# Minibinder mutations against a bacterial nucleotidyltransferase

Target, a bacterial nucleotidyltransferase: MIIDITPLEKAVARLREGLIRYQQDTADTQIRDGLIQRFEFTYELSHKLLRRWLAATAASPDAIHALTFQDLIRVGNEQGLLRGDWTAWRSYREMRARTSHTYDEDTALQVVAGIPAFLNEAEYLYGKLAERLR

Starting binder: MSEDLRRLRQIAEEFLRTGRVSDAEVAEFHAAFEAALSSDNEAAQDFMQAMREFVGDSDDPDFDRKVVEIRARRFLEALEQQ

In silico complex, binder last:
Amino acid sequence: MIIDITPLEKAVARLREGLIRYQQDTADTQIRDGLIQRFEFTYELSHKLLRRWLAATAASPDAIHALTFQDLIRVGNEQGLLRGDWTAWRSYREMRARTSHTYDEDTALQVVAGIPAFLNEAEYLYGKLAERLR
Amino acid sequence: MSEDLRRLRQIAEEFLRTGRVSDAEVAEFHAAFEAALSSDNEAAQDFMQAMREFVGDSDDPDFDRKVVEIRARRFLEALEQQ
């Protein structure tokens, strides 16, 4: 399996741009909605590439497919691919679920408040995957 | 059995039968999941995530389908034990 991490590089760059733009005008709900959408995409891609990398490099790819989310994060941490632990990644999963309810102002603000930490995690993951692919 | 639980089961069973699921059905699963199950239900979470990856921009759809199949079976087994 060939793993292409260029989409993650682009997603992280777009998420950072959205965060910077949001910080200049936190009252603009269109900018905020765009930022949240970029978070959604970056989260999905981060999770997907982590799983794909671990499966492609495991002695038993089928064992990776069977991992729960918590065990996937544990293995990712053991291999030095992740900065955050289970507590952090459970929080990111909760943020991702809340994006279905960001028509609610308080929910949208809760999601946005967590995006800086997630951005740092996604940048870390991208950097580690890029090192491994060179 | 609640209507939400029935819908969750139906989506998993149909995937095992057909190998297909739509974006709309994944969204229905998420809504029914939030209505009927704890956010700590890891079997449901894992199945939902696998479906999102399968319907998204997949670079290996046969691989992603196999993951969804594993997670669908696990989810249905977990429902039967409750």

All structures and outcomes here were computed, and none was measured in a lab.

## D46->L and D59->Q

Binder D46 hydrogen-bonded to the backbone of target F69, and binder D59 formed a salt bridge with target R52. With both replaced, predicted binding was much weaker, and the starting binder remained the working design. The variant could not be placed reliably on the target. Losing either polar contact could have been responsible.

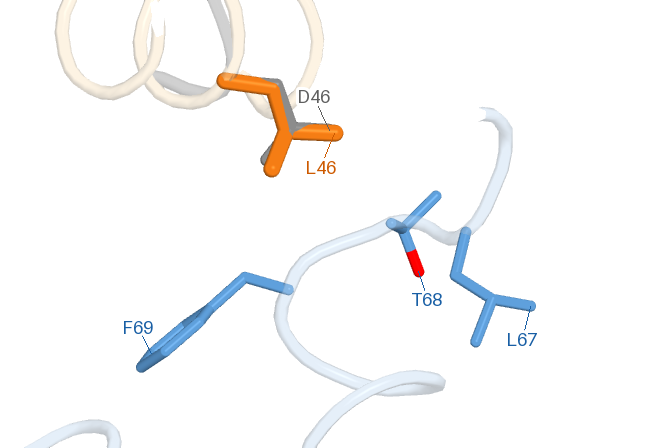
D46->L overlaid on the earlier pose near target L67, T68 and F69, with the old side chain gray, the new one orange and target residues blue. Only one of the repeated predictions is pictured each time, with dashes for its possible hydrogen bonds; a bond that most other predictions lack is treated as absent in the text.

## R52->N

Binder R52 made a salt bridge with target E44 but lay near the positive target R96. Predicted affinity was essentially unchanged, and the mutation was set aside. Asparagine still touched E44, so losing an attraction and a repulsion together may have evened out.

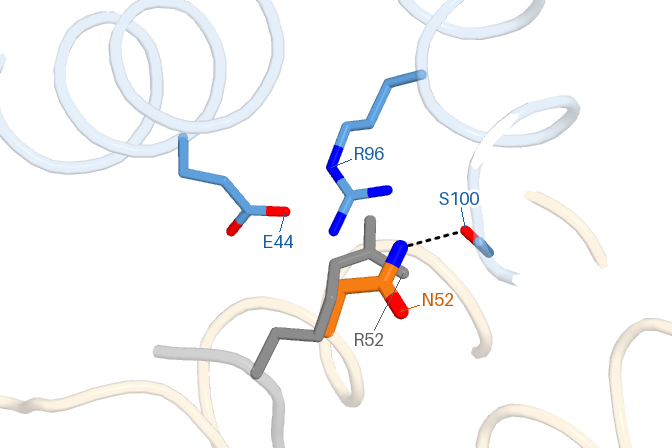
R52->N with target E44, R96 and S100.

## Q49->D and D64->N

Binder Q49 hydrogen-bonded to target E44 and rested against H47, while binder D64 paired with target R51 and R52. The calculation disfavored this variant, and it was dropped. D49 gained a salt bridge to target R93, but N64 only grazed target R52. Removing a negative charge beside the arginines was a plausible cost.

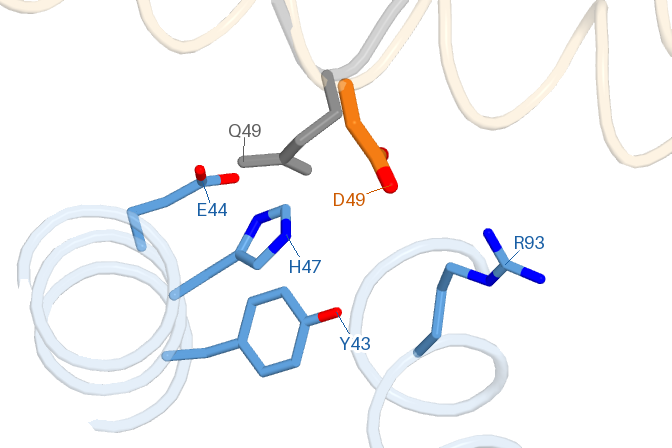
Q49->D with target Y43, E44, H47 and R93.

## R74->K

Binder R74 lay against target A66 and hydrogen-bonded to its backbone. The lysine variant was predicted to bind more tightly and became the working design. K74 made no lasting target contact, but binder I70 now touched A66 and binder R71 bonded to its backbone. The smaller side chain may have made room for them, though contacts elsewhere were lost.

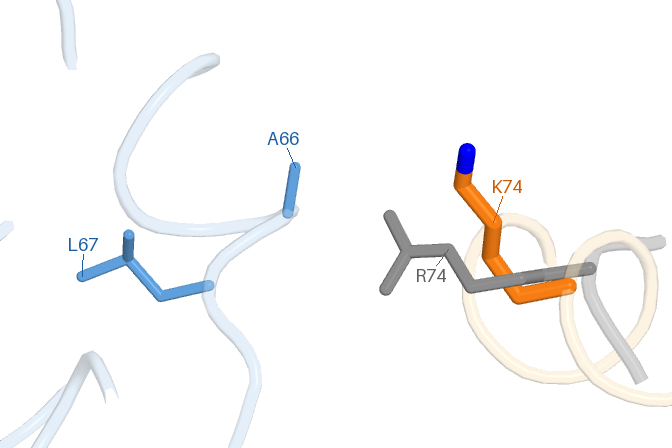
R74->K with target A66 and L67.

## Q45->M and F63->M

Binder Q45 leaned on target R93, and binder F63 covered target R51, R52, A55 and H65. Predicted binding stayed about level, so neither mutation was kept. M45 still met R93, and M63 retained target R52 and H65, suggesting that the aromatic ring was dispensable.

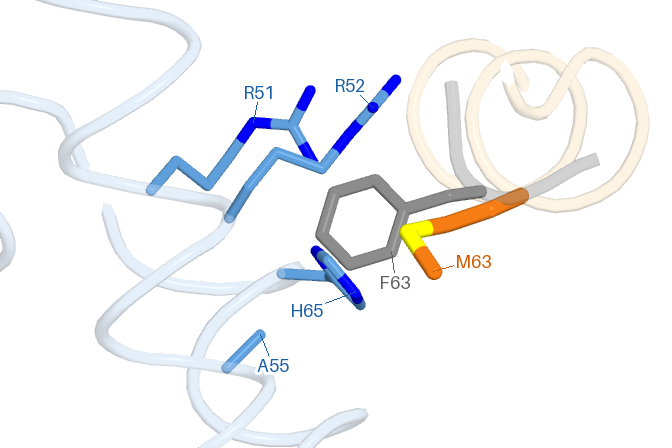
F63->M with target R51, R52, A55 and H65.

## Q49->D and E53->L

Binder Q49 contacted target E44 and H47. Binder E53 hydrogen-bonded to H47 and touched target K48, but sat near the negative E44. The calculation had no clear preference, and the working design stood. L53 nestled against all three residues, while D49 kept only H47. Relief of repulsion may have offset the lost hydrogen bonds.

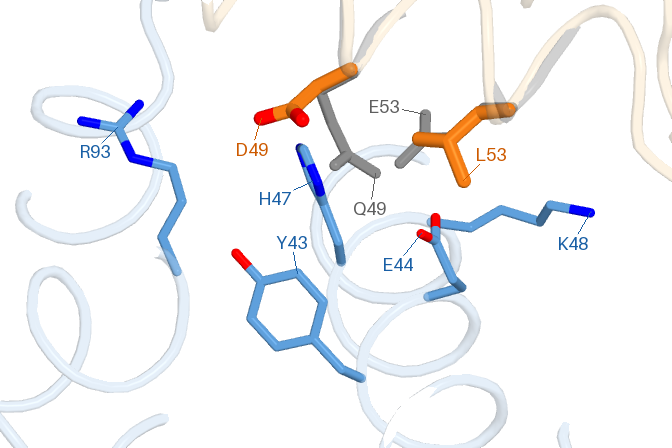
E53->L and Q49->D with target Y43, E44, H47, K48 and R93.

## Q45->L and F63->N

Binder Q45 again started against target R93, and F63 against target R51, R52, A55 and H65. Predicted affinity was higher, and both mutations were carried forward. L45 kept the R93 contact, N63 hydrogen-bonded to R51 and H65, and binder E53 and D64 gained salt bridges to R51. A small polar residue may suit this charged patch, although the two mutations' contributions could not be separated.

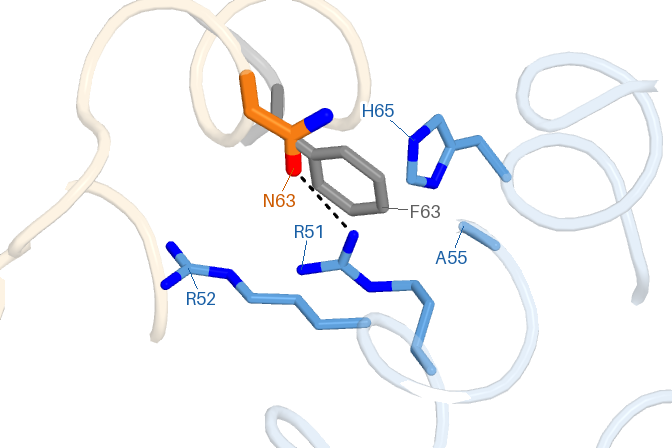
F63->N with target R51, R52, A55 and H65.

## H30->N and E34->R

On the binder's second helix, H30 hydrogen-bonded to target S100, and E34 both bonded to and lay against target H101. This variant was expected to be a weaker binder and was discarded. N30 bonded to the S100 backbone and R34 kept both kinds of contact with H101, so the contacts offered little explanation.

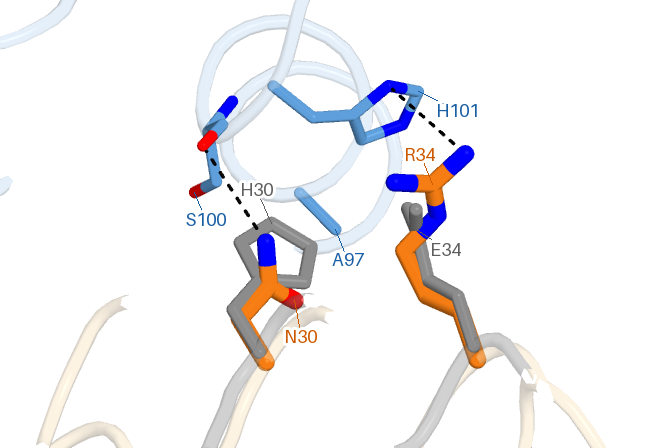
H30->N and E34->R with target A97, S100 and H101.

## R71->D

Binder R71, on the fourth helix, hydrogen-bonded to the backbone of target A66 and L67. Aspartate lowered predicted affinity, so arginine stayed. D71 had no persistent contact, probably because it is short and cannot donate hydrogen bonds to backbone carbonyls. Binder K74 picked up a bond to A66, apparently without making up the loss.

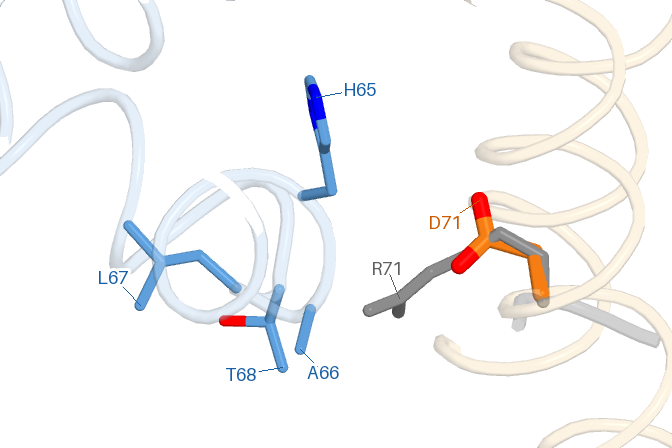
R71->D with target H65, A66, L67 and T68.

## E34->S and D46->S

Binder E34 bonded to target H101, while D46 by now only brushed target T68, F69 and R93. The double serine variant was strongly disfavored by the calculation and was not kept. S34 scarcely reached H101, and S46 made no consistent contact. Shortening both side chains and removing their charges may have loosened two separate parts of the interface.

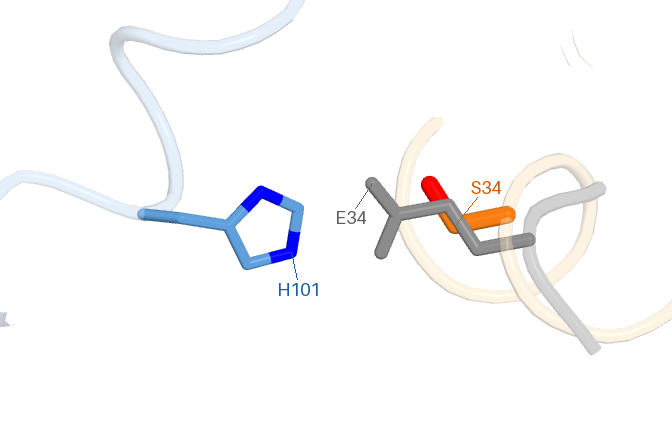
E34->S with target H101.

## E53->I and D64->E

Binder E53 contacted target H47, K48 and R51 but remained near the similarly charged E44. Binder D64 paired with target R51 and R52. Predicted binding was stronger, and this became the working design. I53 sat against H47 and K48, while the longer E64 kept both salt bridges and reached K48. Binder D57 gained bridges to target K48 and R52, though binder N63 lost its hydrogen bonds. Less repulsion and better charge pairing may both have helped.

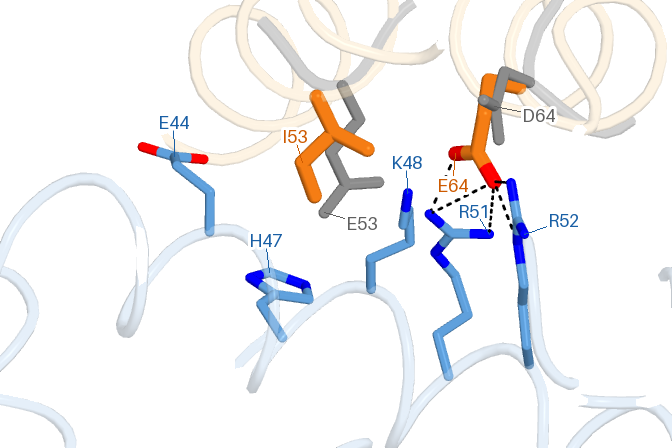
E53->I and D64->E with target E44, H47, K48, R51 and R52.

## E34->L

Binder E34 still held its hydrogen bond to target H101. With leucine there, the binder was predicted to bind more weakly, and glutamate was retained. L34 cannot form that bond and hardly met H101. This single mutation suggested that E34 mattered in itself, as did, less directly, the earlier pairs containing arginine or serine.

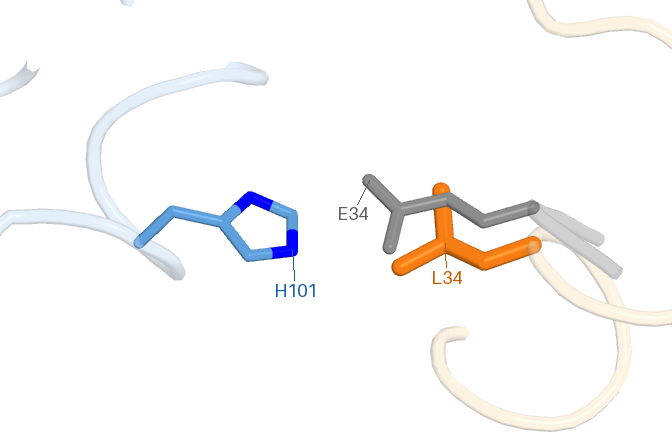
E34->L with target H101.

## Q49->S

Binder Q49 bonded to target E44 and lay against H47. Serine made little difference to predicted affinity and was not adopted. S49 hydrogen-bonded to H47 instead, perhaps trading one polar contact for a comparable one.

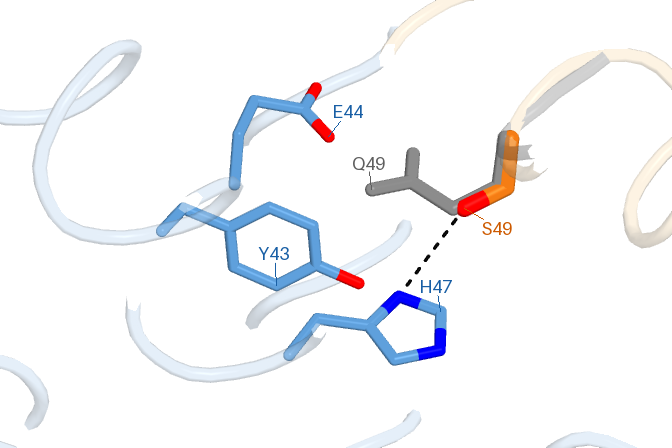
Q49->S with target Y43, E44 and H47.

## L45->R and R52->K

Binder L45 rested on target R93, and binder R52 on target R96 despite their matching charges. Predicted affinity fell sharply, and both mutations were rejected. No dependable binding arrangement emerged. Since asparagine had been tolerated at 52, repulsion between the new R45 and target R93 was the likelier cause, though it was not tested alone.

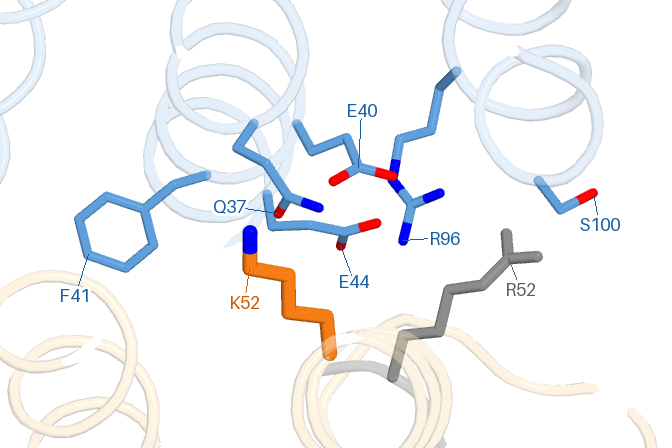
R52->K with target Q37, E40, F41, E44, R96 and S100.

## E42->A and E64->W

Binder E42 formed a salt bridge with target R93, and binder E64 with target R51 and R52. The variant was expected to be a far weaker binder, leaving the working design unchanged. Its position on the target was uncertain. Both mutations removed acidic partners for arginines, and the bulky tryptophan may also have crowded the site.

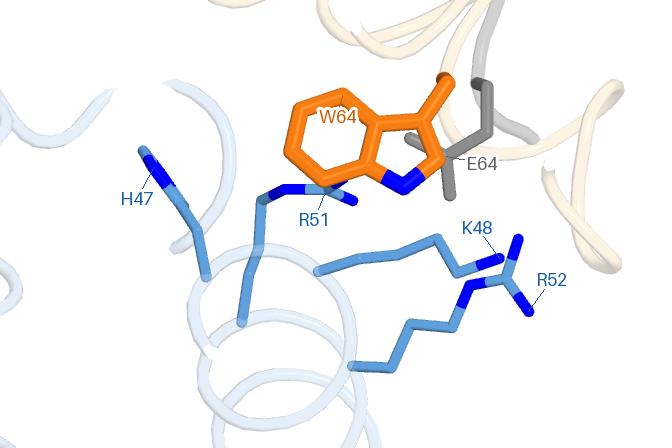
E64->W overlaid on the earlier pose, with target H47, K48, R51 and R52.

## Q49->E

Binder Q49, on the third helix, still contacted target E44 and H47. The calculation favored glutamate, and it was kept. E49 lay against target Y43, hydrogen-bonded to it and formed a salt bridge with R93, which binder D46 now also paired with. Glutamate's length plus its charge probably mattered: aspartate, tried only alongside other mutations, had reached R93 inconsistently and bonded to Y43 in neither variant.

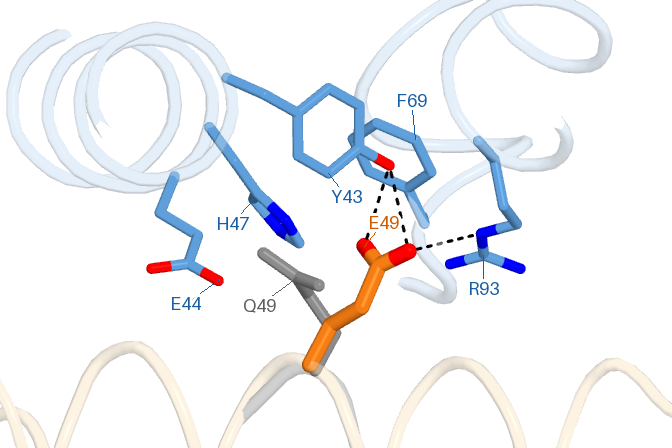
Q49->E with target Y43, E44, H47, F69 and R93.

## The resulting design

The best design carried Q45->L, Q49->E, E53->I, F63->N, D64->E and R74->K. It was predicted to bind much more tightly than the starting binder, with a confidently modelled interface.

Final binder: MSEDLRRLRQIAEEFLRTGRVSDAEVAEFHAAFEAALSSDNEAALDFMEAMRIFVGDSDDPDNERKVVEIRARKFLEALEQQ

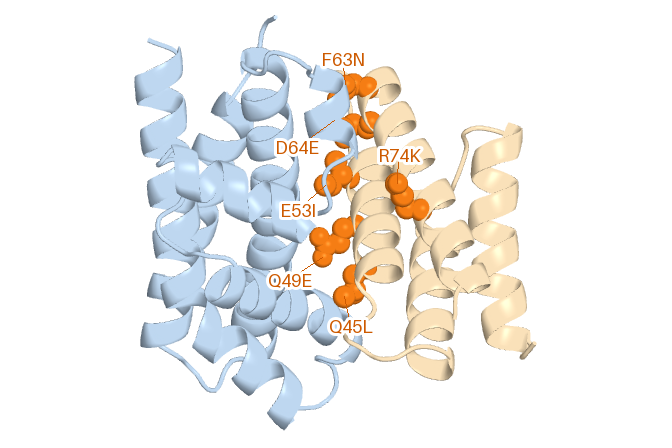
The final complex, with the target pale blue, the binder pale orange and side chains that differ from the start as orange spheres.

## What the target wants from a binder

The predictions favor acidic side chains facing the target's basic patches. Binder D46 and E49 paired with target R93, while D57, D59 and E64 engaged the cluster of target K48, R51 and R52. They also favor glutamate at binder 34 for target H101, and arginine at 71 for the backbone around target A66.

Among these charges, the favored design placed aliphatic residues at binder 45 and 53, against target R93 and H47/K48. Binder N63, V67 and I70 surrounded target H65, and H30 bonded to target S100. Binder 52 tolerated asparagine, and lysine was preferred to arginine at 74.

The predictions argue against leucine at binder 34 and aspartate at 71. Less certainly, because the evidence came from paired mutations, they discourage removing the acids at 42, 46, 59 and 64, or placing a positive charge at 45 beside target R93.